# Tuning a nanobody against a TfoX C-terminal domain-containing protein

The target is a bacterial TfoX C-terminal domain-containing protein.

Target sequence: MKSASRVNQRPRGAAGSLTSLPNIGRVTADQLQKIGIATKQQFLERDPYEIFDELLKKVDPTLCQSALAGIIGASKGVRWHLVSKESAREFVKRYPRHVWGKR

Starting nanobody, numbered sequentially along its chain: EVQLVESGGGLVQPGGSLRLSCAASGFTFSDYLMHWVRQAPGKGLEWIGRIASSGFAVYAPSLKSLVTISRDNSKNTLYLQMNSLRAEDTATYYCVREAWIDDTGYFDHWGQGTTVTVSS

Modelled complex:
Amino acid sequence: MKSASRVNQRPRGAAGSLTSLPNIGRVTADQLQKIGIATKQQFLERDPYEIFDELLKKVDPTLCQSALAGIIGASKGVRWHLVSKESAREFVKRYPRHVWGKR
Amino acid sequence: EVQLVESGGGLVQPGGSLRLSCAASGFTFSDYLMHWVRQAPGKGLEWIGRIASSGFAVYAPSLKSLVTISRDNSKNTLYLQMNSLRAEDTATYYCVREAWIDDTGYFDHWGQGTTVTVSS
Repeated sequence: MKSASRVNQRPRGAAGSLTSLPNIGRVTADQLQKIGIATKQQFLERDPYEIFDELLKKVDPTLCQSALAGIIGASKGVRWHLVSKESAREFVKRYPRHVWGKR
Repeated sequence: EVQLVESGGGLVQPGGSLRLSCAASGFTFSDYLMHWVRQAPGKGLEWIGRIASSGFAVYAPSLKSLVTISRDNSKNTLYLQMNSLRAEDTATYYCVREAWIDDTGYFDHWGQGTTVTVSS
């Protein structure tokens, strides 16, 4: 059983926040911050398909299927290539008018 | 006072199905990530999965095809559906709340558990 015995010391804007998630590097973390997601908790509390849709609309409409798989994999704790097919199918189902951007 | 009360455990035959419930009270249920964790007799704790208030669930890879976690935020209730049960699924099953301090998550409240026994 895990309790409140956590180390209190943390860096401000900690590198262990968003970038501690799989597939999330500095570029993706900066993009997430632009839509108000600055922490791992904020990310994990949301539906990752809705997060990706918001990134497309507010940050970069050219985000590709690999970027989607990166976000979905981060939420599931797995590397992006393990969820590429599943996430692409699910995203089209949820957002049937979406057209993948070039590049 | 935060309370988590599991129910629905019991004796089930191999290949059977069972749904566990966890009634939550004393906090705003919809604000929290919720988890299921189990402990087989004489073994350590095994994480089963979690579910966000949005309904998005994540599972341990070995259990992904066998379990479904759901929640009803209007009823303050967390659920675990288990299918194709095997003897190794015999365990005490715990409902667990995740709290966050400075972007560090920990399990701050546990139910008392409900016991599932899978036996011929």

All structures here are computed models, so every binding outcome is a prediction rather than a measurement.

## Step 1: Ala52Lys

Problem: What happens when a small alanine in the binder's CDR2 loop becomes a long, positive lysine?

Solution: Ala52Lys is predicted to bind worse, so the starting design remains the baseline. Ala52 rests against the target's Glu45, whereas the variant cannot be placed reliably. Lysine might seem a natural partner for glutamate, but there may be too little room for it.

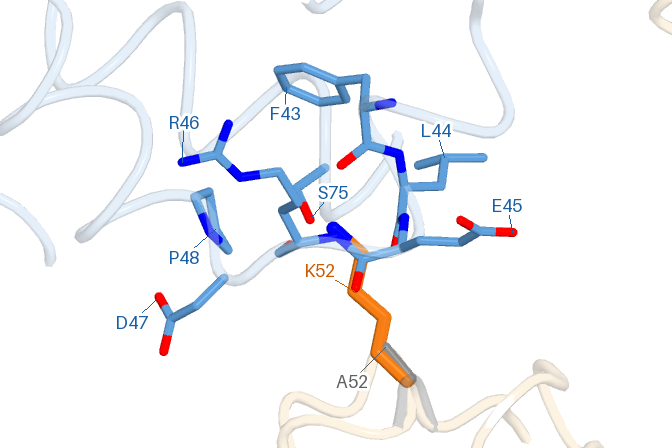
Ala52Lys overlaid on the earlier pose, with the old side chain gray, the new one orange and target residues, including Leu44, Glu45 and Arg46, blue. The close-ups each come from a single predicted structure, whose polar contacts are dashed; the text counts only contacts that most of the models share.

## Step 2: Val58Thr

Problem: How does the similarly shaped threonine compare with valine in CDR2?

Solution: With Val58Thr the modelled interaction gets weaker. Valine lies against the target's Lys76, and the variant has no dependable binding position. Trading a methyl for a hydroxyl may spoil a nonpolar contact with the lysine's carbon chain.

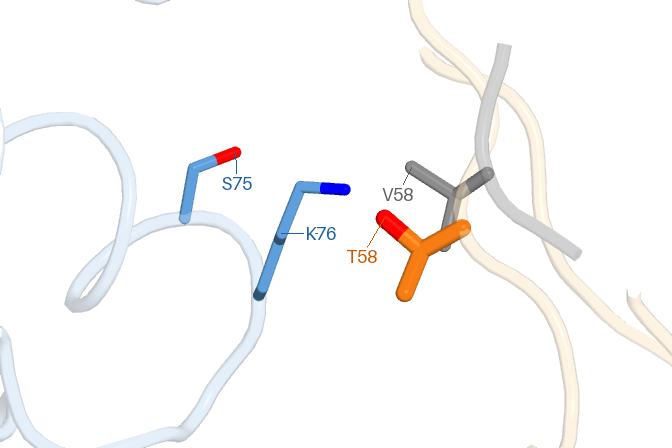
Val58Thr beside target residues Ser75 and Lys76.

## Step 3: Trp100Asn

Problem: What follows when a bulky CDR3 tryptophan gives way to a small, polar asparagine?

Solution: Predicted binding is worse for Trp100Asn. Tryptophan covers the target's Lys40, Gln41 and Leu44, and without it the model finds no convincing arrangement. Asparagine probably offers this helix too little surface.

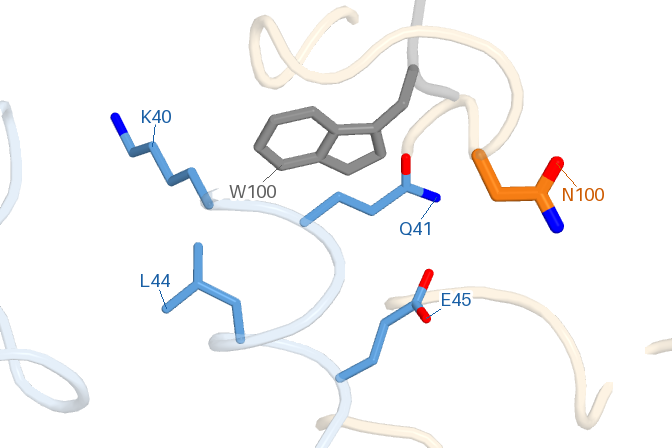
Trp100Asn overlaid on the earlier pose, near target residues Lys40, Gln41 and Leu44.

## Step 4: Thr104Val

Problem: Does it matter if a CDR3 threonine becomes valine, exchanging its hydroxyl for a methyl?

Solution: Thr104Val is predicted to bind far better and becomes the baseline. Neither residue holds a steady contact with the target at this stage, so direct contacts do not explain the gain. The binder does shift, perhaps because a more hydrophobic side chain alters how the loop settles.

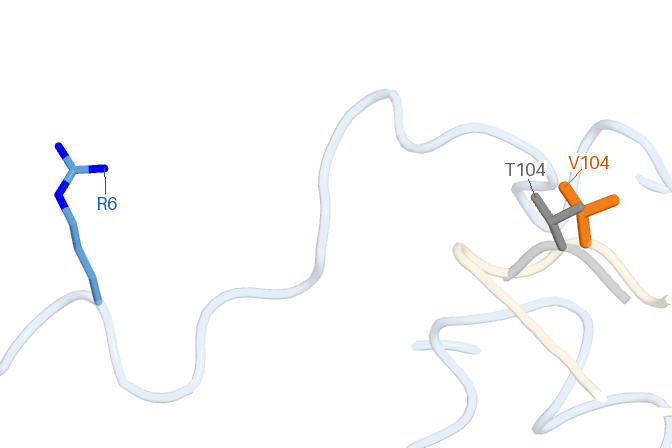
Thr104Val with the target's Arg6.

## Step 5: Trp100Leu

Problem: How does leucine, hydrophobic but ringless, fare at position 100 of CDR3?

Solution: Trp100Leu makes the modelled interaction much weaker. The baseline's tryptophan still spans the target's Lys40, Gln41 and Leu44, while the leucine variant's placement is uncertain. Hydrophobicity alone seems insufficient here.

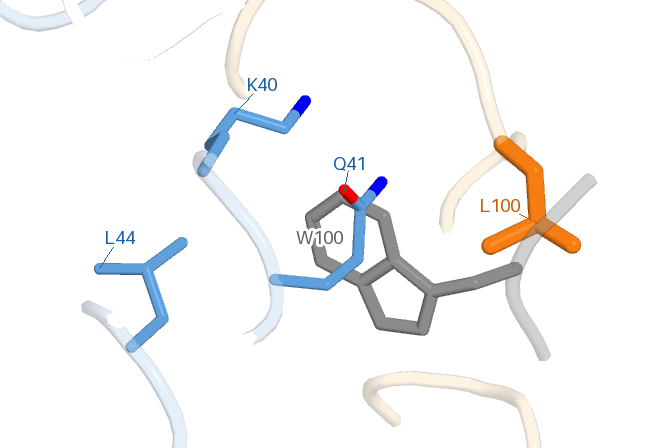
Trp100Leu beside target residues Lys40, Gln41 and Leu44.

## Step 6: Trp100Phe

Problem: What does phenylalanine, with its single aromatic ring, do at the same position?

Solution: The modelled interaction gets much stronger, and Trp100Phe joins Thr104Val in the baseline. Where tryptophan reaches the target's Lys40, Gln41 and Leu44, phenylalanine leans only on Gln41, and the binder moves. In this arrangement its Val104 meets the target's Pro11 and Ala15. A smaller flat ring may preserve a useful contact while letting the rest of CDR3 fit more closely.

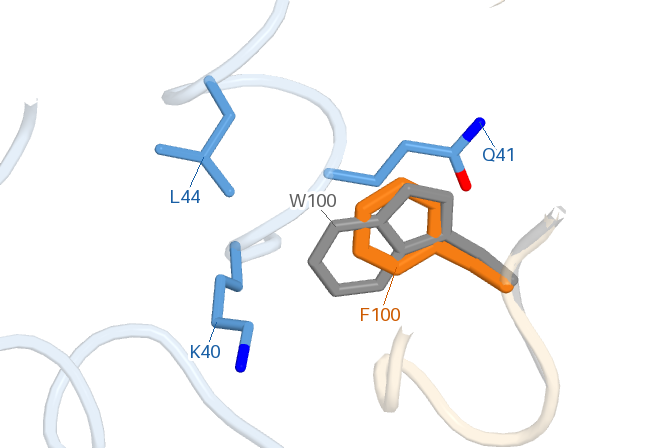
Trp100Phe with the old binder overlaid on the new pose, near target residues Lys40, Gln41 and Leu44.

## Step 7: Tyr106Phe

Problem: What is the effect of removing the hydroxyl from this CDR3 tyrosine?

Solution: Tyr106Phe leaves predicted binding about the same, and the baseline keeps tyrosine. Both rings lie along the target's Gln9, Arg10 and Pro11, suggesting that the hydroxyl adds little.

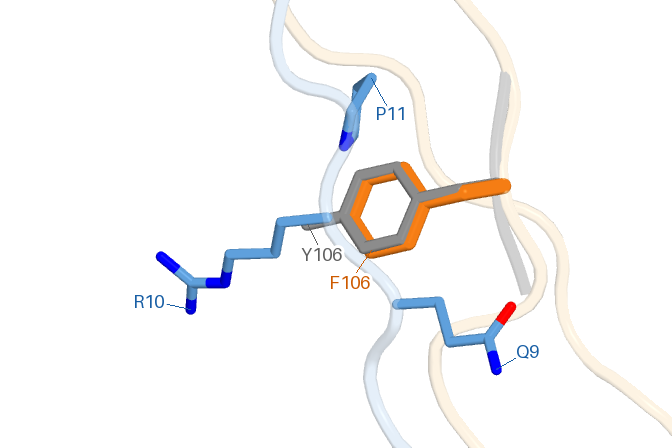
Tyr106Phe beside target residues Gln9, Arg10 and Pro11.

## Step 8: Ser54Arg

Problem: How does CDR2 respond when a short serine becomes a long, positive arginine?

Solution: Ser54Arg is predicted to bind worse. Serine sits against the target's Arg46, but arginine only grazes Glu45. As the binder shifts, its Trp47 meets the target's Lys76, and its Arg50 touches the target's Leu44 and hydrogen-bonds to that backbone. However, the binder's Phe56 loses the target's Tyr49. Extra bulk, or repulsion from Arg46, may drive this unfavorable trade.

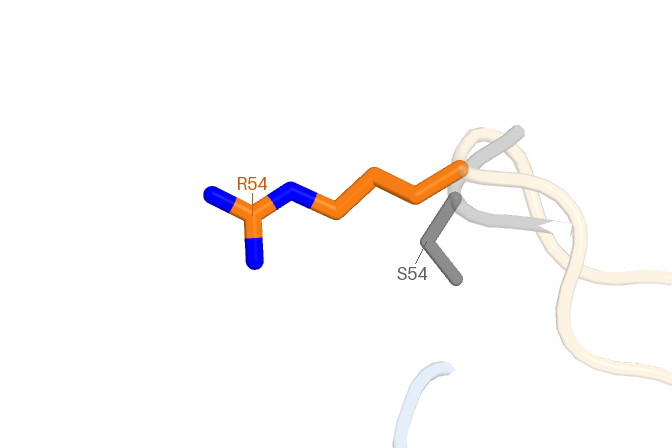
Ser54Arg with the old binder overlaid on the new pose.

## Step 9: Val58Trp

Problem: What comes of enlarging the CDR2 valine to tryptophan?

Solution: The modelled interaction weakens with Val58Trp. Tryptophan keeps valine's contact with the target's Lys76, adds Ile72 and Ser75, and hydrogen-bonds to Ser75, including its backbone. These additions do not explain the loss, though the accompanying shift of the binder may cost more elsewhere. A residue can touch more of the target without improving the design.

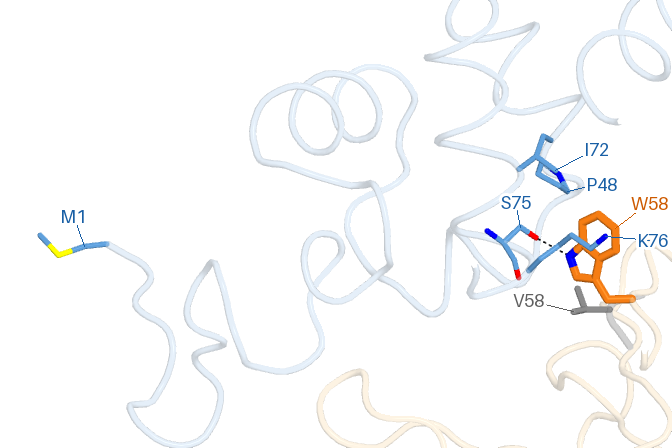
Val58Trp among target residues including Ile72, Ser75 and Lys76.

## Step 10: Tyr106Pro

Problem: What if proline, which restricts the backbone, occupies position 106 of CDR3?

Solution: Tyr106Pro is predicted to bind far worse. Tyrosine lines the target's Gln9, Arg10 and Pro11, and with proline no trustworthy complex emerges. Both the missing aromatic face and a distorted loop could contribute.

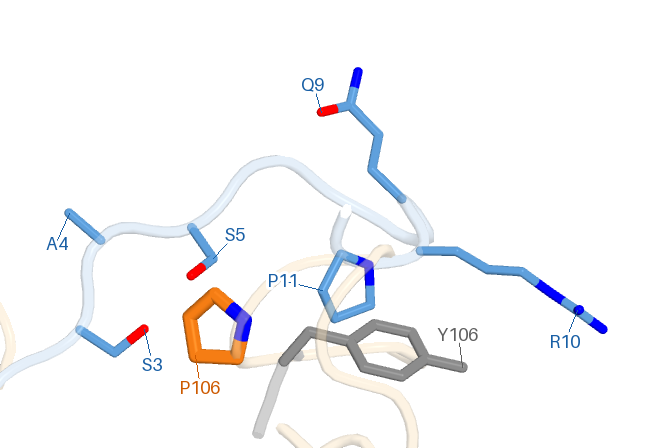
Tyr106Pro overlaid on the earlier pose, near target residues Gln9, Arg10 and Pro11.

## Step 11: Ile101Ser

Problem: How does a small, polar serine compare with isoleucine in CDR3?

Solution: Ile101Ser greatly weakens the modelled interaction. Isoleucine presses on the target's Arg10, while the serine variant lacks a well-defined position. Arginine has a nonpolar stem beneath its charged tip, which isoleucine is probably better able to cover.

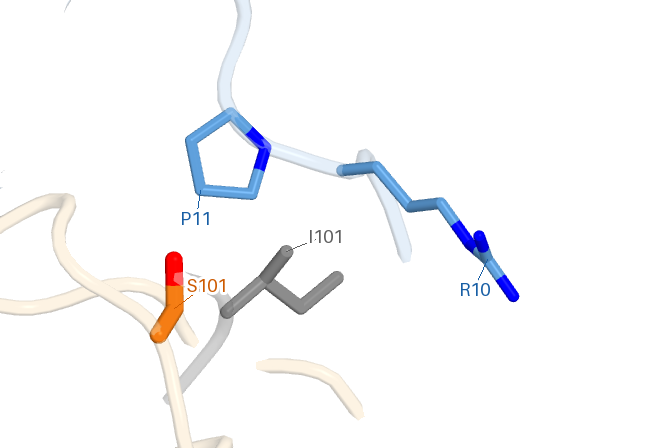
Ile101Ser overlaid on the earlier pose, near target residues Arg10 and Pro11.

## Step 12: Asp108His

Problem: What happens when a negative aspartate late in CDR3 becomes histidine?

Solution: Predicted binding is far worse with Asp108His. Aspartate only brushes the target's Asn8, and histidine makes no lasting contact. The binder moves: its Arg50 gains contact with the target's Leu44 and a hydrogen bond to Ser75, while its Phe56 exchanges the target's Tyr49 for Arg46. So faint an original contact hardly explains the loss; aspartate may instead support the loop's shape or complement nearby positive charge.

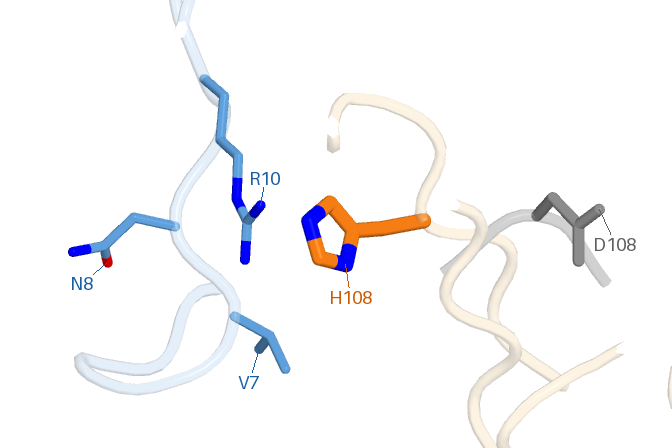
Asp108His with target residues Val7, Asn8 and Arg10.

## Step 13: Phe56Tyr

Problem: What does adding a hydroxyl to this CDR2 ring do?

Solution: The modelled interaction is essentially unchanged by Phe56Tyr, so phenylalanine stays. Either ring rests on the target's Asp47, Pro48 and Tyr49. The site apparently accommodates the hydroxyl without benefiting from it.

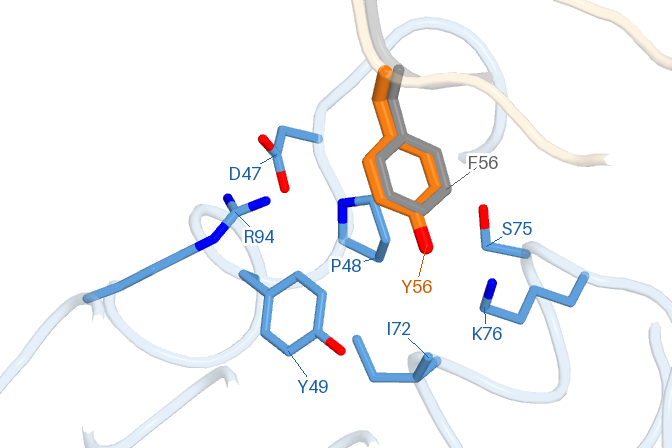
Phe56Tyr among target residues including Asp47, Pro48 and Tyr49.

## Step 14: Asp31Pro

Problem: How does a rigid proline fare in place of aspartate in CDR1?

Solution: Asp31Pro is predicted to bind about as well as the baseline and is not adopted. Both residues merely skim the target's Glu45, so there is probably little interaction here to disturb.

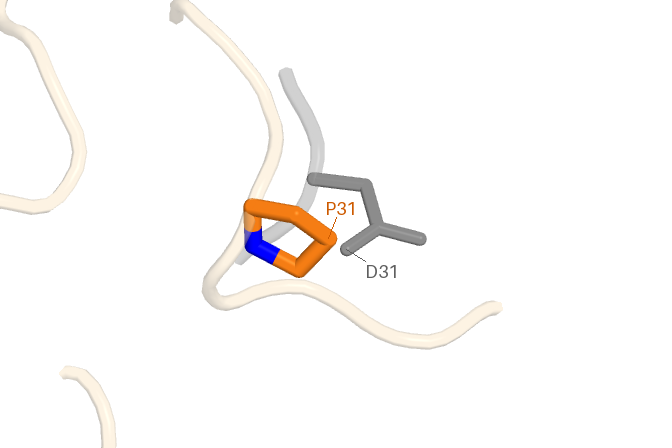
Close-up of Asp31Pro in the binder.

## Step 15: Phe56Ser

Problem: What results from putting serine at position 56 of CDR2?

Solution: The modelled interaction becomes far weaker with Phe56Ser. Phenylalanine covers the target's Asp47, Pro48 and Tyr49, but the serine variant cannot be positioned with confidence. Since tyrosine is tolerated, the broad ring is the likely requirement.

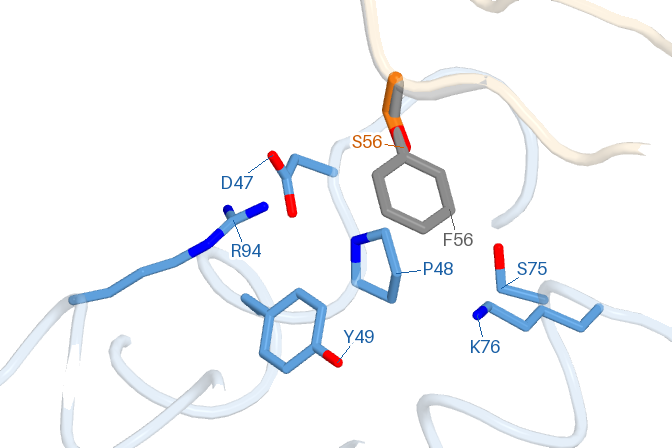
Phe56Ser overlaid on the earlier pose, near target residues Asp47, Pro48 and Tyr49.

## Step 16: Arg50Glu

Problem: What follows from reversing a charge in CDR2, from arginine to glutamate?

Solution: Arg50Glu is predicted to bind much worse. Arginine hydrogen-bonds to the backbone of the target's Ser75, and the variant yields no reliable complex. Glutamate is shorter and cannot normally donate a hydrogen bond to a backbone carbonyl, which plausibly contributes to the loss.

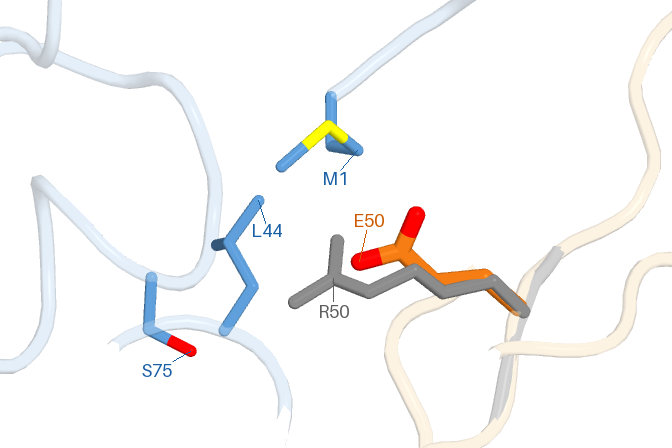
Arg50Glu overlaid on the earlier pose, near target residues Met1, Leu44 and Ser75.

## Step 17: Asp31Ser

Problem: Does it matter if the CDR1 aspartate becomes a neutral serine?

Solution: Predicted binding holds roughly level with Asp31Ser, and the baseline stands. Serine, like aspartate, scarcely reaches the target's Glu45. Together with the proline result, this suggests that the charge here matters little.

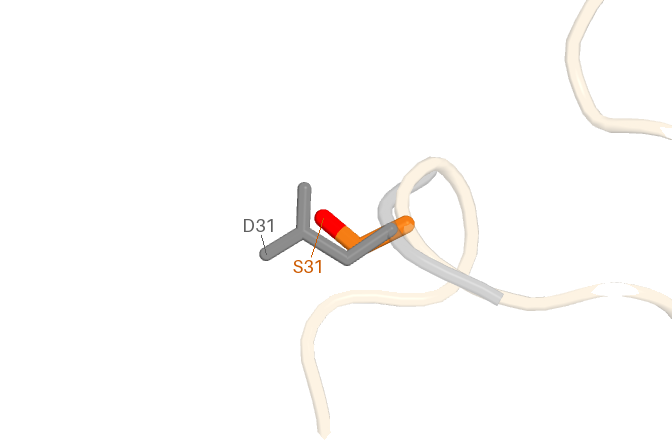
Close-up of Asp31Ser in the binder.

## Step 18: Tyr106Leu

Problem: How does a branched, nonpolar leucine compare with tyrosine in CDR3?

Solution: Tyr106Leu sharply weakens the modelled interaction. Tyrosine's contacts with the target's Gln9, Arg10 and Pro11 dwindle to a glancing touch on Arg10, and the binder shifts. With phenylalanine tolerated but neither leucine nor proline, this stretch appears to prefer a flat aromatic face.

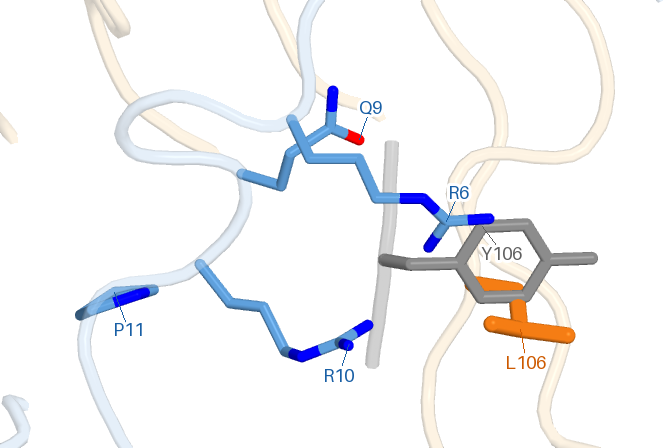
Tyr106Leu with target residues Arg6, Gln9, Arg10 and Pro11.

## Step 19: Phe100Pro

Problem: What happens when proline takes position 100 of CDR3?

Solution: Phe100Pro is predicted to bind far worse, so phenylalanine remains. Its ring rests on the target's Gln41, whereas the model cannot settle on a placement for the variant. Proline removes the aromatic surface and may also bend the loop unfavorably.

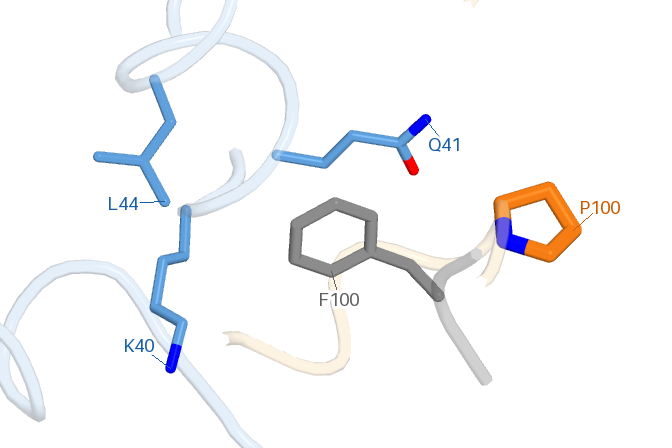
Phe100Pro overlaid on the earlier pose, near target residues Lys40, Gln41 and Leu44.

## What this target wants from a binder

The best design is Trp100Phe + Thr104Val. It is predicted to bind far better than the start, although its interface is modelled with only moderate confidence.

Final sequence: EVQLVESGGGLVQPGGSLRLSCAASGFTFSDYLMHWVRQAPGKGLEWIGRIASSGFAVYAPSLKSLVTISRDNSKNTLYLQMNSLRAEDTATYYCVREAFIDDVGYFDHWGQGTTVTVSS

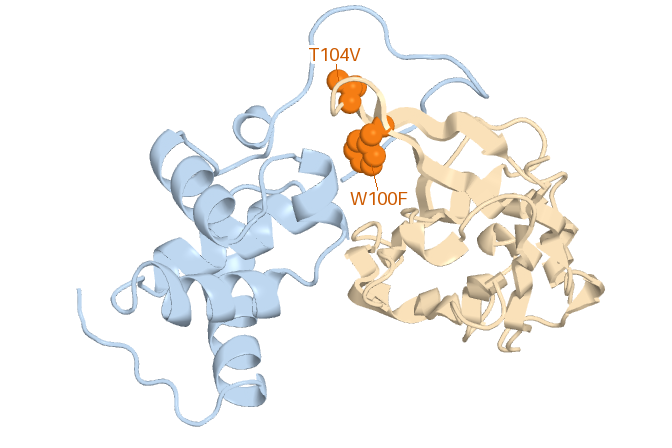
The whole final complex, with the target pale blue, the binder pale orange and the side chains of Trp100Phe + Thr104Val as orange spheres.

The predictions favor an interface carried by CDR2 and CDR3, with aromatic rings at three binder positions. Position 56 takes phenylalanine or tyrosine against the target's Asp47 to Tyr49, and position 106 takes either against Gln9 to Pro11. At position 100, facing the target's Gln41, phenylalanine does best of the residues tried.

Around these rings, the models favor hydrophobic Ile101 on the target's Arg10, Val104 by its Pro11 and Ala15, and Arg50 bonding to its Ser75 backbone. They also prefer the binder's compact Ala52, Ser54 and Val58, and its Asp108 despite minimal contact. Binder residues Asp102 and Asp103 hydrogen-bond to the target's backbone, and Leu33 touches the target's Leu44, but their importance is untested.

The predictions argue against removing the rings, enlarging the compact CDR2 residues, making positions 58, 101 or 104 polar, reversing the charge at 50 or placing histidine at 108. Binder position 31 tolerates both replacements tried. Because the largest predicted gains come with a shift of the binder and no added contact at the changed residue, each change is best judged by the fit of the whole complex.